Editing a minibinder against the SON protein

A tryptophan on a short helix of the SON protein sat at the center of this binding site, with basic residues on one side and a hydrophobic patch on the other.

The target sequence, possibly a single domain of SON, was: MRREKEYLKECLEKAGIKNEVITTWKRLQLKTDSHVGAVLREGQTITRDGSKRNYEDQNGVRCVRTKVYAVDTRFKVVIGEYSEEACEAIFLAFLEVLGQGIRLDGNYVDIELGEVEWVDKEDSILKANIACQIPVTFHGGIYRDDKKKTASVGGIRPA

The starting minibinder, 66 residues long, was: QDEEEEEEEEDEELFKEVYAALYALAASGPSLQALFDEIRRRRPGWSGLAAYLFAQRFLRFLRRRQ

All structures and outcomes described here were computed, and none was confirmed by experiment.

In the starting model, the binder's acidic first helix formed salt bridges with target Lys5, Lys26, Arg27 and Arg41. Its second helix rested against target Ile125, and its third covered target Trp25, Val78 and Val119. Each variant was built on the current lead, initially this design, and compared with it.

F15S+L32Q was predicted to diminish binding. Binder Phe15 had lain against target Trp25, and binder Leu32 against target Ile125. Polar replacements probably gave up hydrophobic contact, but the variant could not be placed reliably on the target, and neither edit was tested alone.

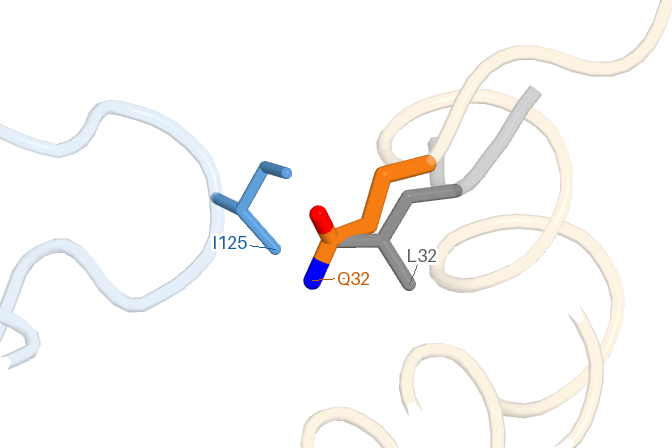
L32Q is shown beside target Ile125, with the old side chain gray, the new one orange and target residues blue. These views use one predicted model apiece and draw its polar contacts as dashes; the text follows the consensus of the predictions, so the two can differ.

Computed binding went down with L49F+Y52L+L53V. In the third helix, Leu49 had only grazed the target, Tyr52 had met target Val119, Ile125 and Leu126, and Leu53 had met target Trp25, Val78 and Gln133. All the replacements were hydrophobic, suggesting that shape mattered here, although no dependable model of the complex emerged.

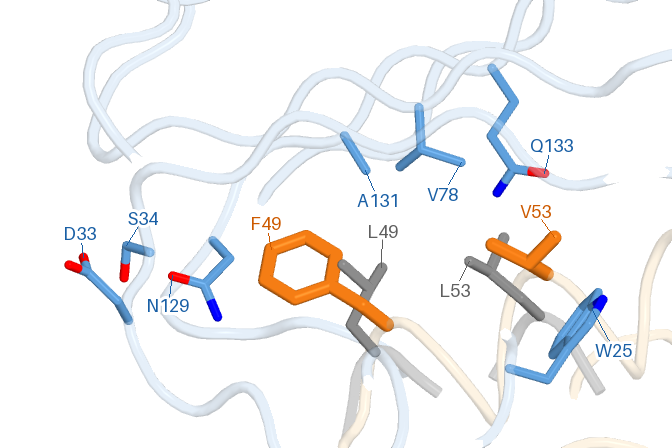
L49F and L53V are shown with target residues including Trp25, Val78 and Gln133.

F54M was predicted to be beneficial and became the current lead. Both side chains at this third-helix position contacted target Trp25. Flexible methionine may have let its neighbors settle closer, since binder Leu14 now reached Trp25 and binder Leu49 reached target Val78.

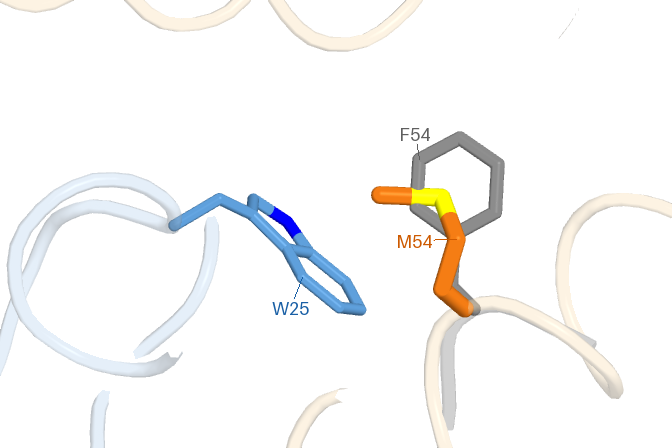
F54M is shown beside target Trp25.

With G48R, predicted binding was stronger, and the edit was kept. Gly48, near the start of the third helix, had scarcely reached target Leu126. Arginine hydrogen-bonded to the backbone of target Ile125 and lay along target Lys127. These contacts apparently outweighed the cost of bringing like charges together.

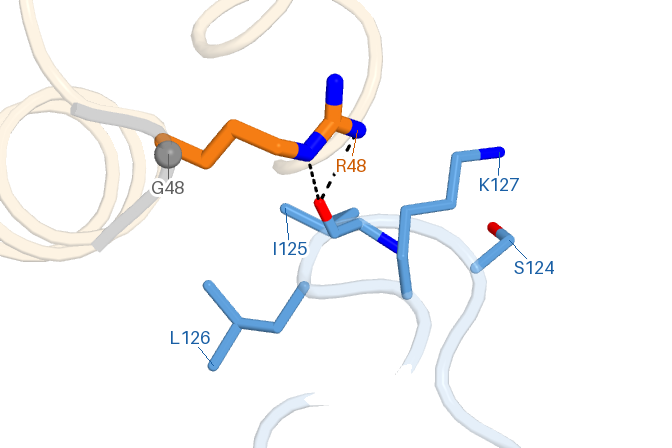
G48R is shown with target Ser124, Ile125, Leu126 and Lys127.

E7Y+L53F was predicted to be strongly deleterious. In the first helix, Glu7 had made a salt bridge with target Arg27 and a hydrogen bond to target Thr24. Tyrosine removed that charge, while phenylalanine may have crowded the space binder Leu53 had filled between target Trp25 and Val78. With no trustworthy bound structure, the cause remained uncertain.

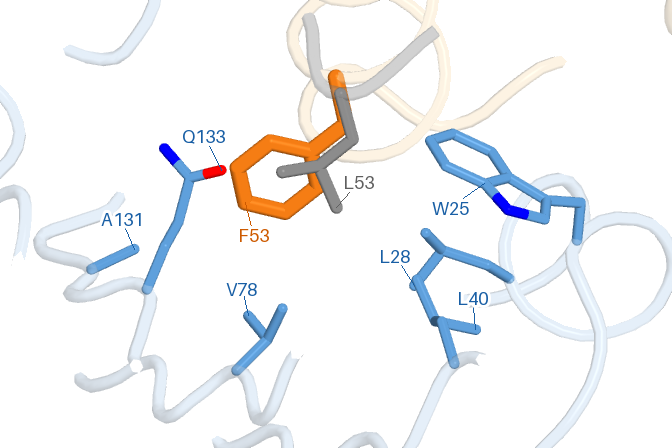
L53F is shown with target residues including Trp25, Leu28 and Val78.

The E8K+Q33R+Q56E variant was predicted to bind more tightly and became the current lead. In the first helix, Lys8 still touched target Arg41 but lost glutamate's salt bridges to it and to target Lys5. In the second, Arg33 preserved contacts with target Ser124 and Ile125. In the third, Glu56 kept a hydrogen bond to target Gln133 but exchanged the one to target Glu117 for a meeting of like charges. These changes did not explain the gain, though new salt bridges from binder Glu4 and Glu7 to target Arg41 and Lys5, respectively, may have helped.

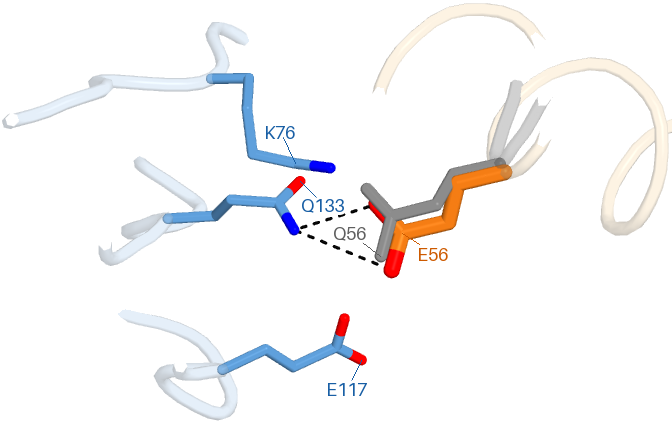
Q56E is shown with target Lys76, Glu117 and Gln133.

E56D was predicted to be neutral and was not kept. The shorter aspartate lost the hydrogen bond to target Gln133 and stayed near target Glu117, suggesting that this bond contributed little.

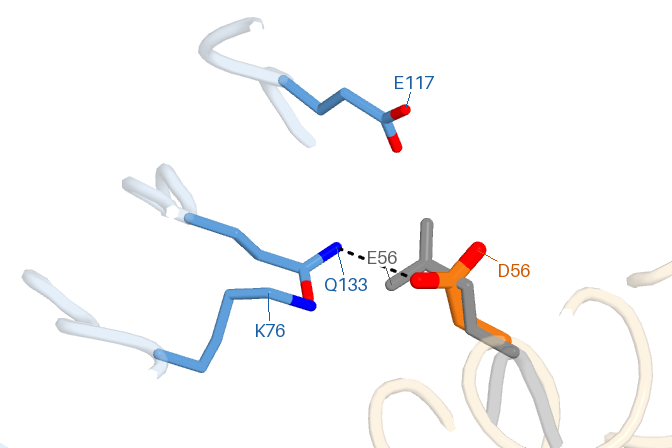
E56D is shown with target Lys76, Glu117 and Gln133.

K8F+F36N+R60Q sent computed binding sharply down. Binder position 8 still contacted target Arg41, and position 36 still contacted target Ile125, though now with a small polar side chain. In the third helix, Gln60 lost arginine's salt bridge to target Glu42. That loss and the thinner hydrophobic cover on Ile125 were plausible causes, but the edits were not separated.

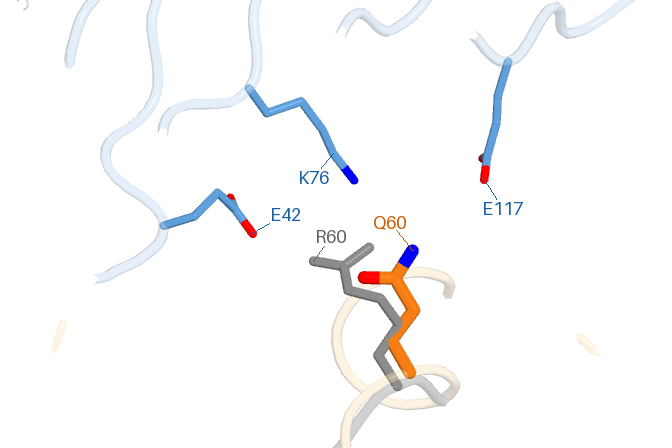
R60Q is shown with target Glu42, Lys76 and Glu117.

E56Q left predicted binding about the same, so the current lead retained Glu56. Glutamine kept the hydrogen bond to target Gln133 and restored the one to target Glu117, removing the like-charge pairing. This reversal implied that the earlier gain owed more to E8K, Q33R or both than to Q56E.

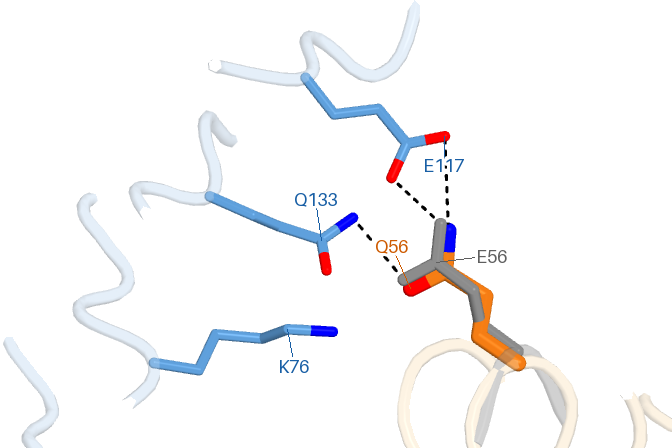
E56Q is shown with target Lys76, Glu117 and Gln133.

The A50V variant was predicted to bind more weakly. Like alanine, valine at this third-helix position sat against target Leu28 and Gln29, but nearby binder Ser47 lost its hydrogen bonds to their backbone. The bulkier, branched side chain probably wedged the surfaces apart.

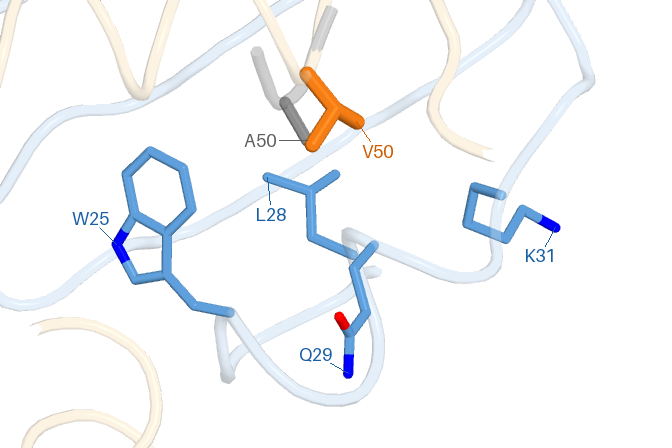
A50V is shown with target Trp25, Leu28, Gln29 and Lys31.

K8Y+F61W was predicted to boost binding, and both edits joined the current lead. Where lysine had touched only target Arg41, Tyr8 also lay against target Thr23 and Thr24 and hydrogen-bonded to the Thr23 backbone. Position 61, in the third helix, had no consistent target contact before or after. Tyrosine, combining a broad ring with a hydroxyl, seemed the likelier contributor, but this pair alone could not establish that.

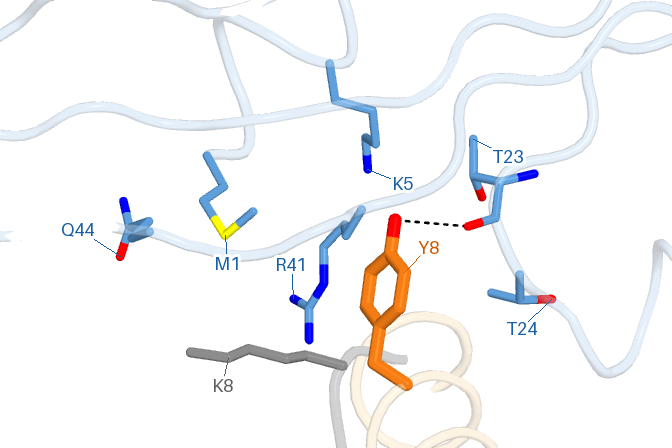
K8Y is shown with target residues including Thr23, Thr24 and Arg41.

Predicted binding was weaker with Y8E+E12Q+A24G. Binder Glu8 still touched target Arg41 but lost tyrosine's contacts with target Thr23 and Thr24. Binder positions 12 and 24 made no lasting contact with the target in either form, although glycine may have loosened the first helix.

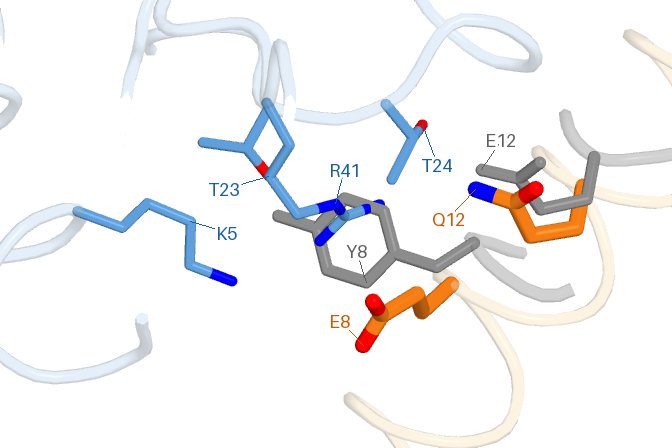
Y8E and E12Q are shown with target Lys5, Thr23, Thr24 and Arg41.

F58Y made little difference to computed binding and was set aside. Neither ring at this third-helix position consistently engaged the target, so the added hydroxyl presumably had little to offer.

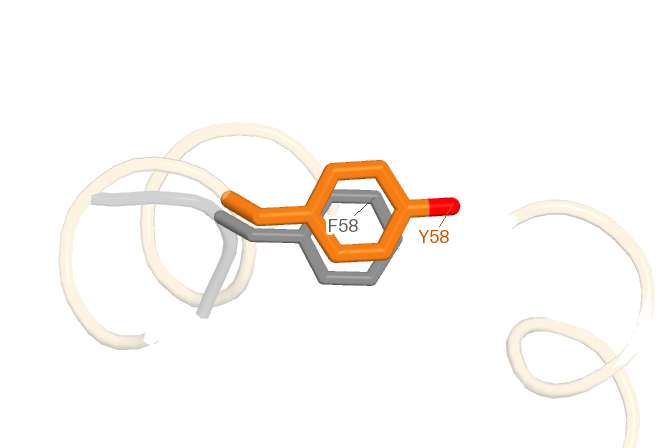
F58Y is shown with no target residue near enough to draw.

Y8E alone was predicted to be deleterious. Glutamate formed salt bridges with target Lys5 and Arg41, replacing tyrosine's backbone hydrogen bond and its packing against target Thr23, Thr24 and Arg41. This isolated position 8 and suggested that tyrosine's fit was worth more than a complementary charge.

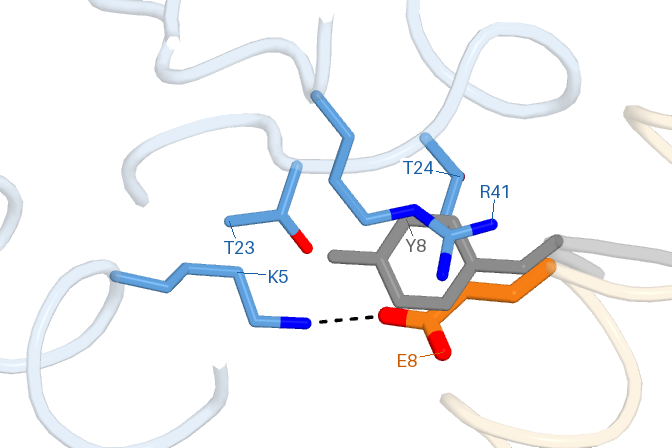
Y8E is shown with target Lys5, Thr23, Thr24 and Arg41.

E17Q was predicted to be neutral and was not carried forward. This first-helix position had no regular target partner, with or without its charge.

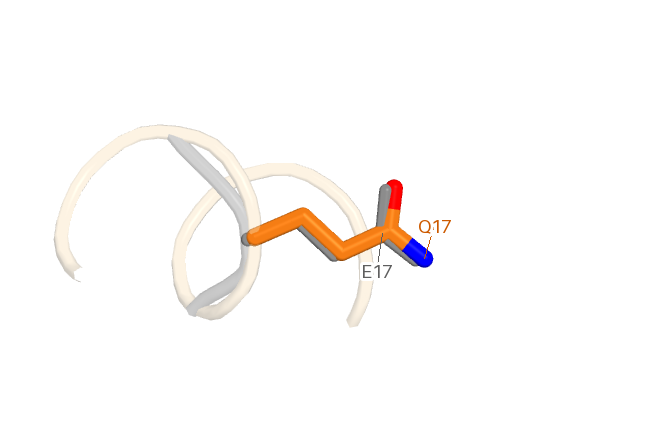
E17Q is shown with no target residue near enough to draw.

After Y52F, computed binding was essentially unchanged, and the current lead kept tyrosine. Phenylalanine covered target Val119 and Ile125 just as tyrosine had, so the hydroxyl appeared dispensable.

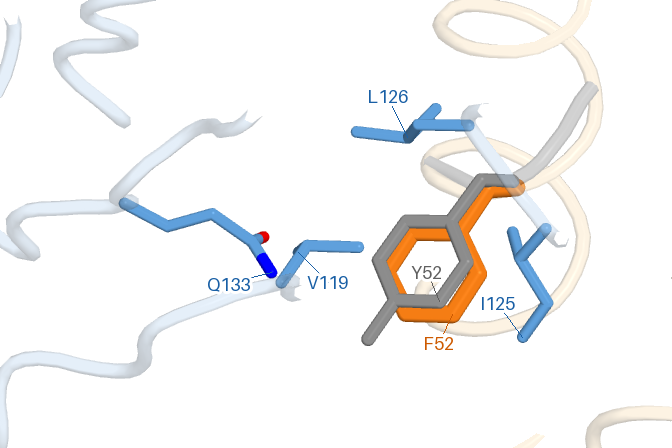
Y52F is shown with target Val119, Ile125, Leu126 and Gln133.

Y52Q was predicted to diminish binding greatly. Glutamine touched target Ile125 and Leu126 but lost target Val119, and binder Leu49 no longer packed against target Val78 and Leu126. Together with Y52F, this suggested that the aromatic ring both covered the hydrophobic patch and supported neighboring contacts.

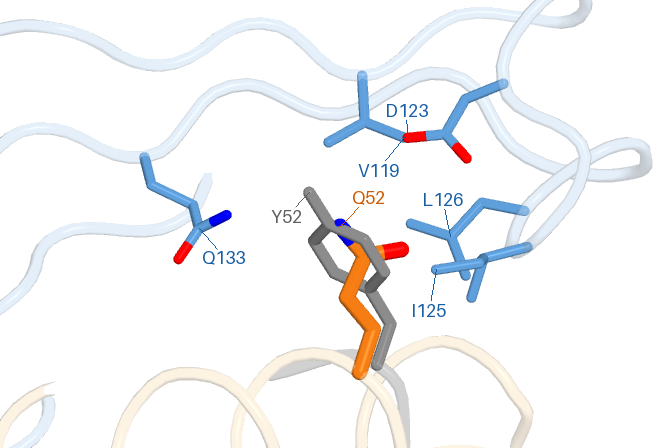
Y52Q is shown with target residues including Val119, Ile125 and Leu126.

The best design overall carried E8Y+Q33R+G48R+F54M+Q56E+F61W, and its predicted binding was far stronger than the starting design's, with a confidently modelled interface.

Its sequence was: QDEEEEEYEEDEELFKEVYAALYALAASGPSLRALFDEIRRRRPGWSRLAAYLMAERFLRWLRRRQ

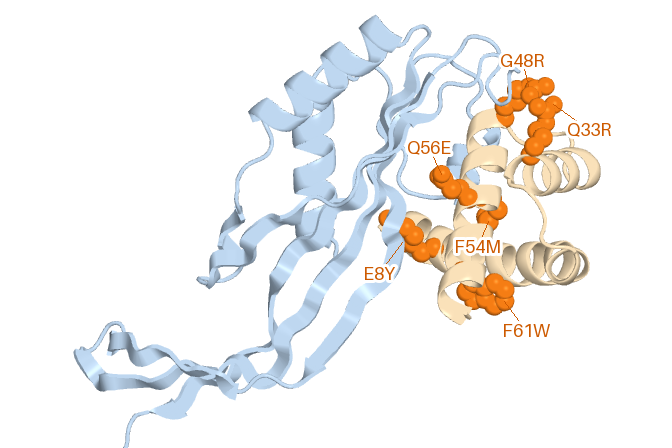
The final complex is shown with the target pale blue, the binder pale orange and side chains that differ from the start as orange spheres.

The predictions favored a closely fitted hydrophobic third helix on the binder: an aromatic ring at 52 over target Val119 and Ile125, methionine rather than phenylalanine at 54 beside target Trp25, and a small alanine at 50 against target Leu28 and Gln29. They also favored side chains that combined packing with hydrogen bonds to the target backbone, namely binder Tyr8 and Arg48. Binder Glu7, Phe15, Leu32, Phe36, Leu49, Leu53 and Arg60 looked worth preserving, though they were only changed alongside other edits. Binder positions 17, 56 and 58 tolerated conservative swaps. The changes the predictions advised against were extra bulk at 50, a polar side chain in place of the ring at 52, and trading tyrosine at 8 for salt bridges.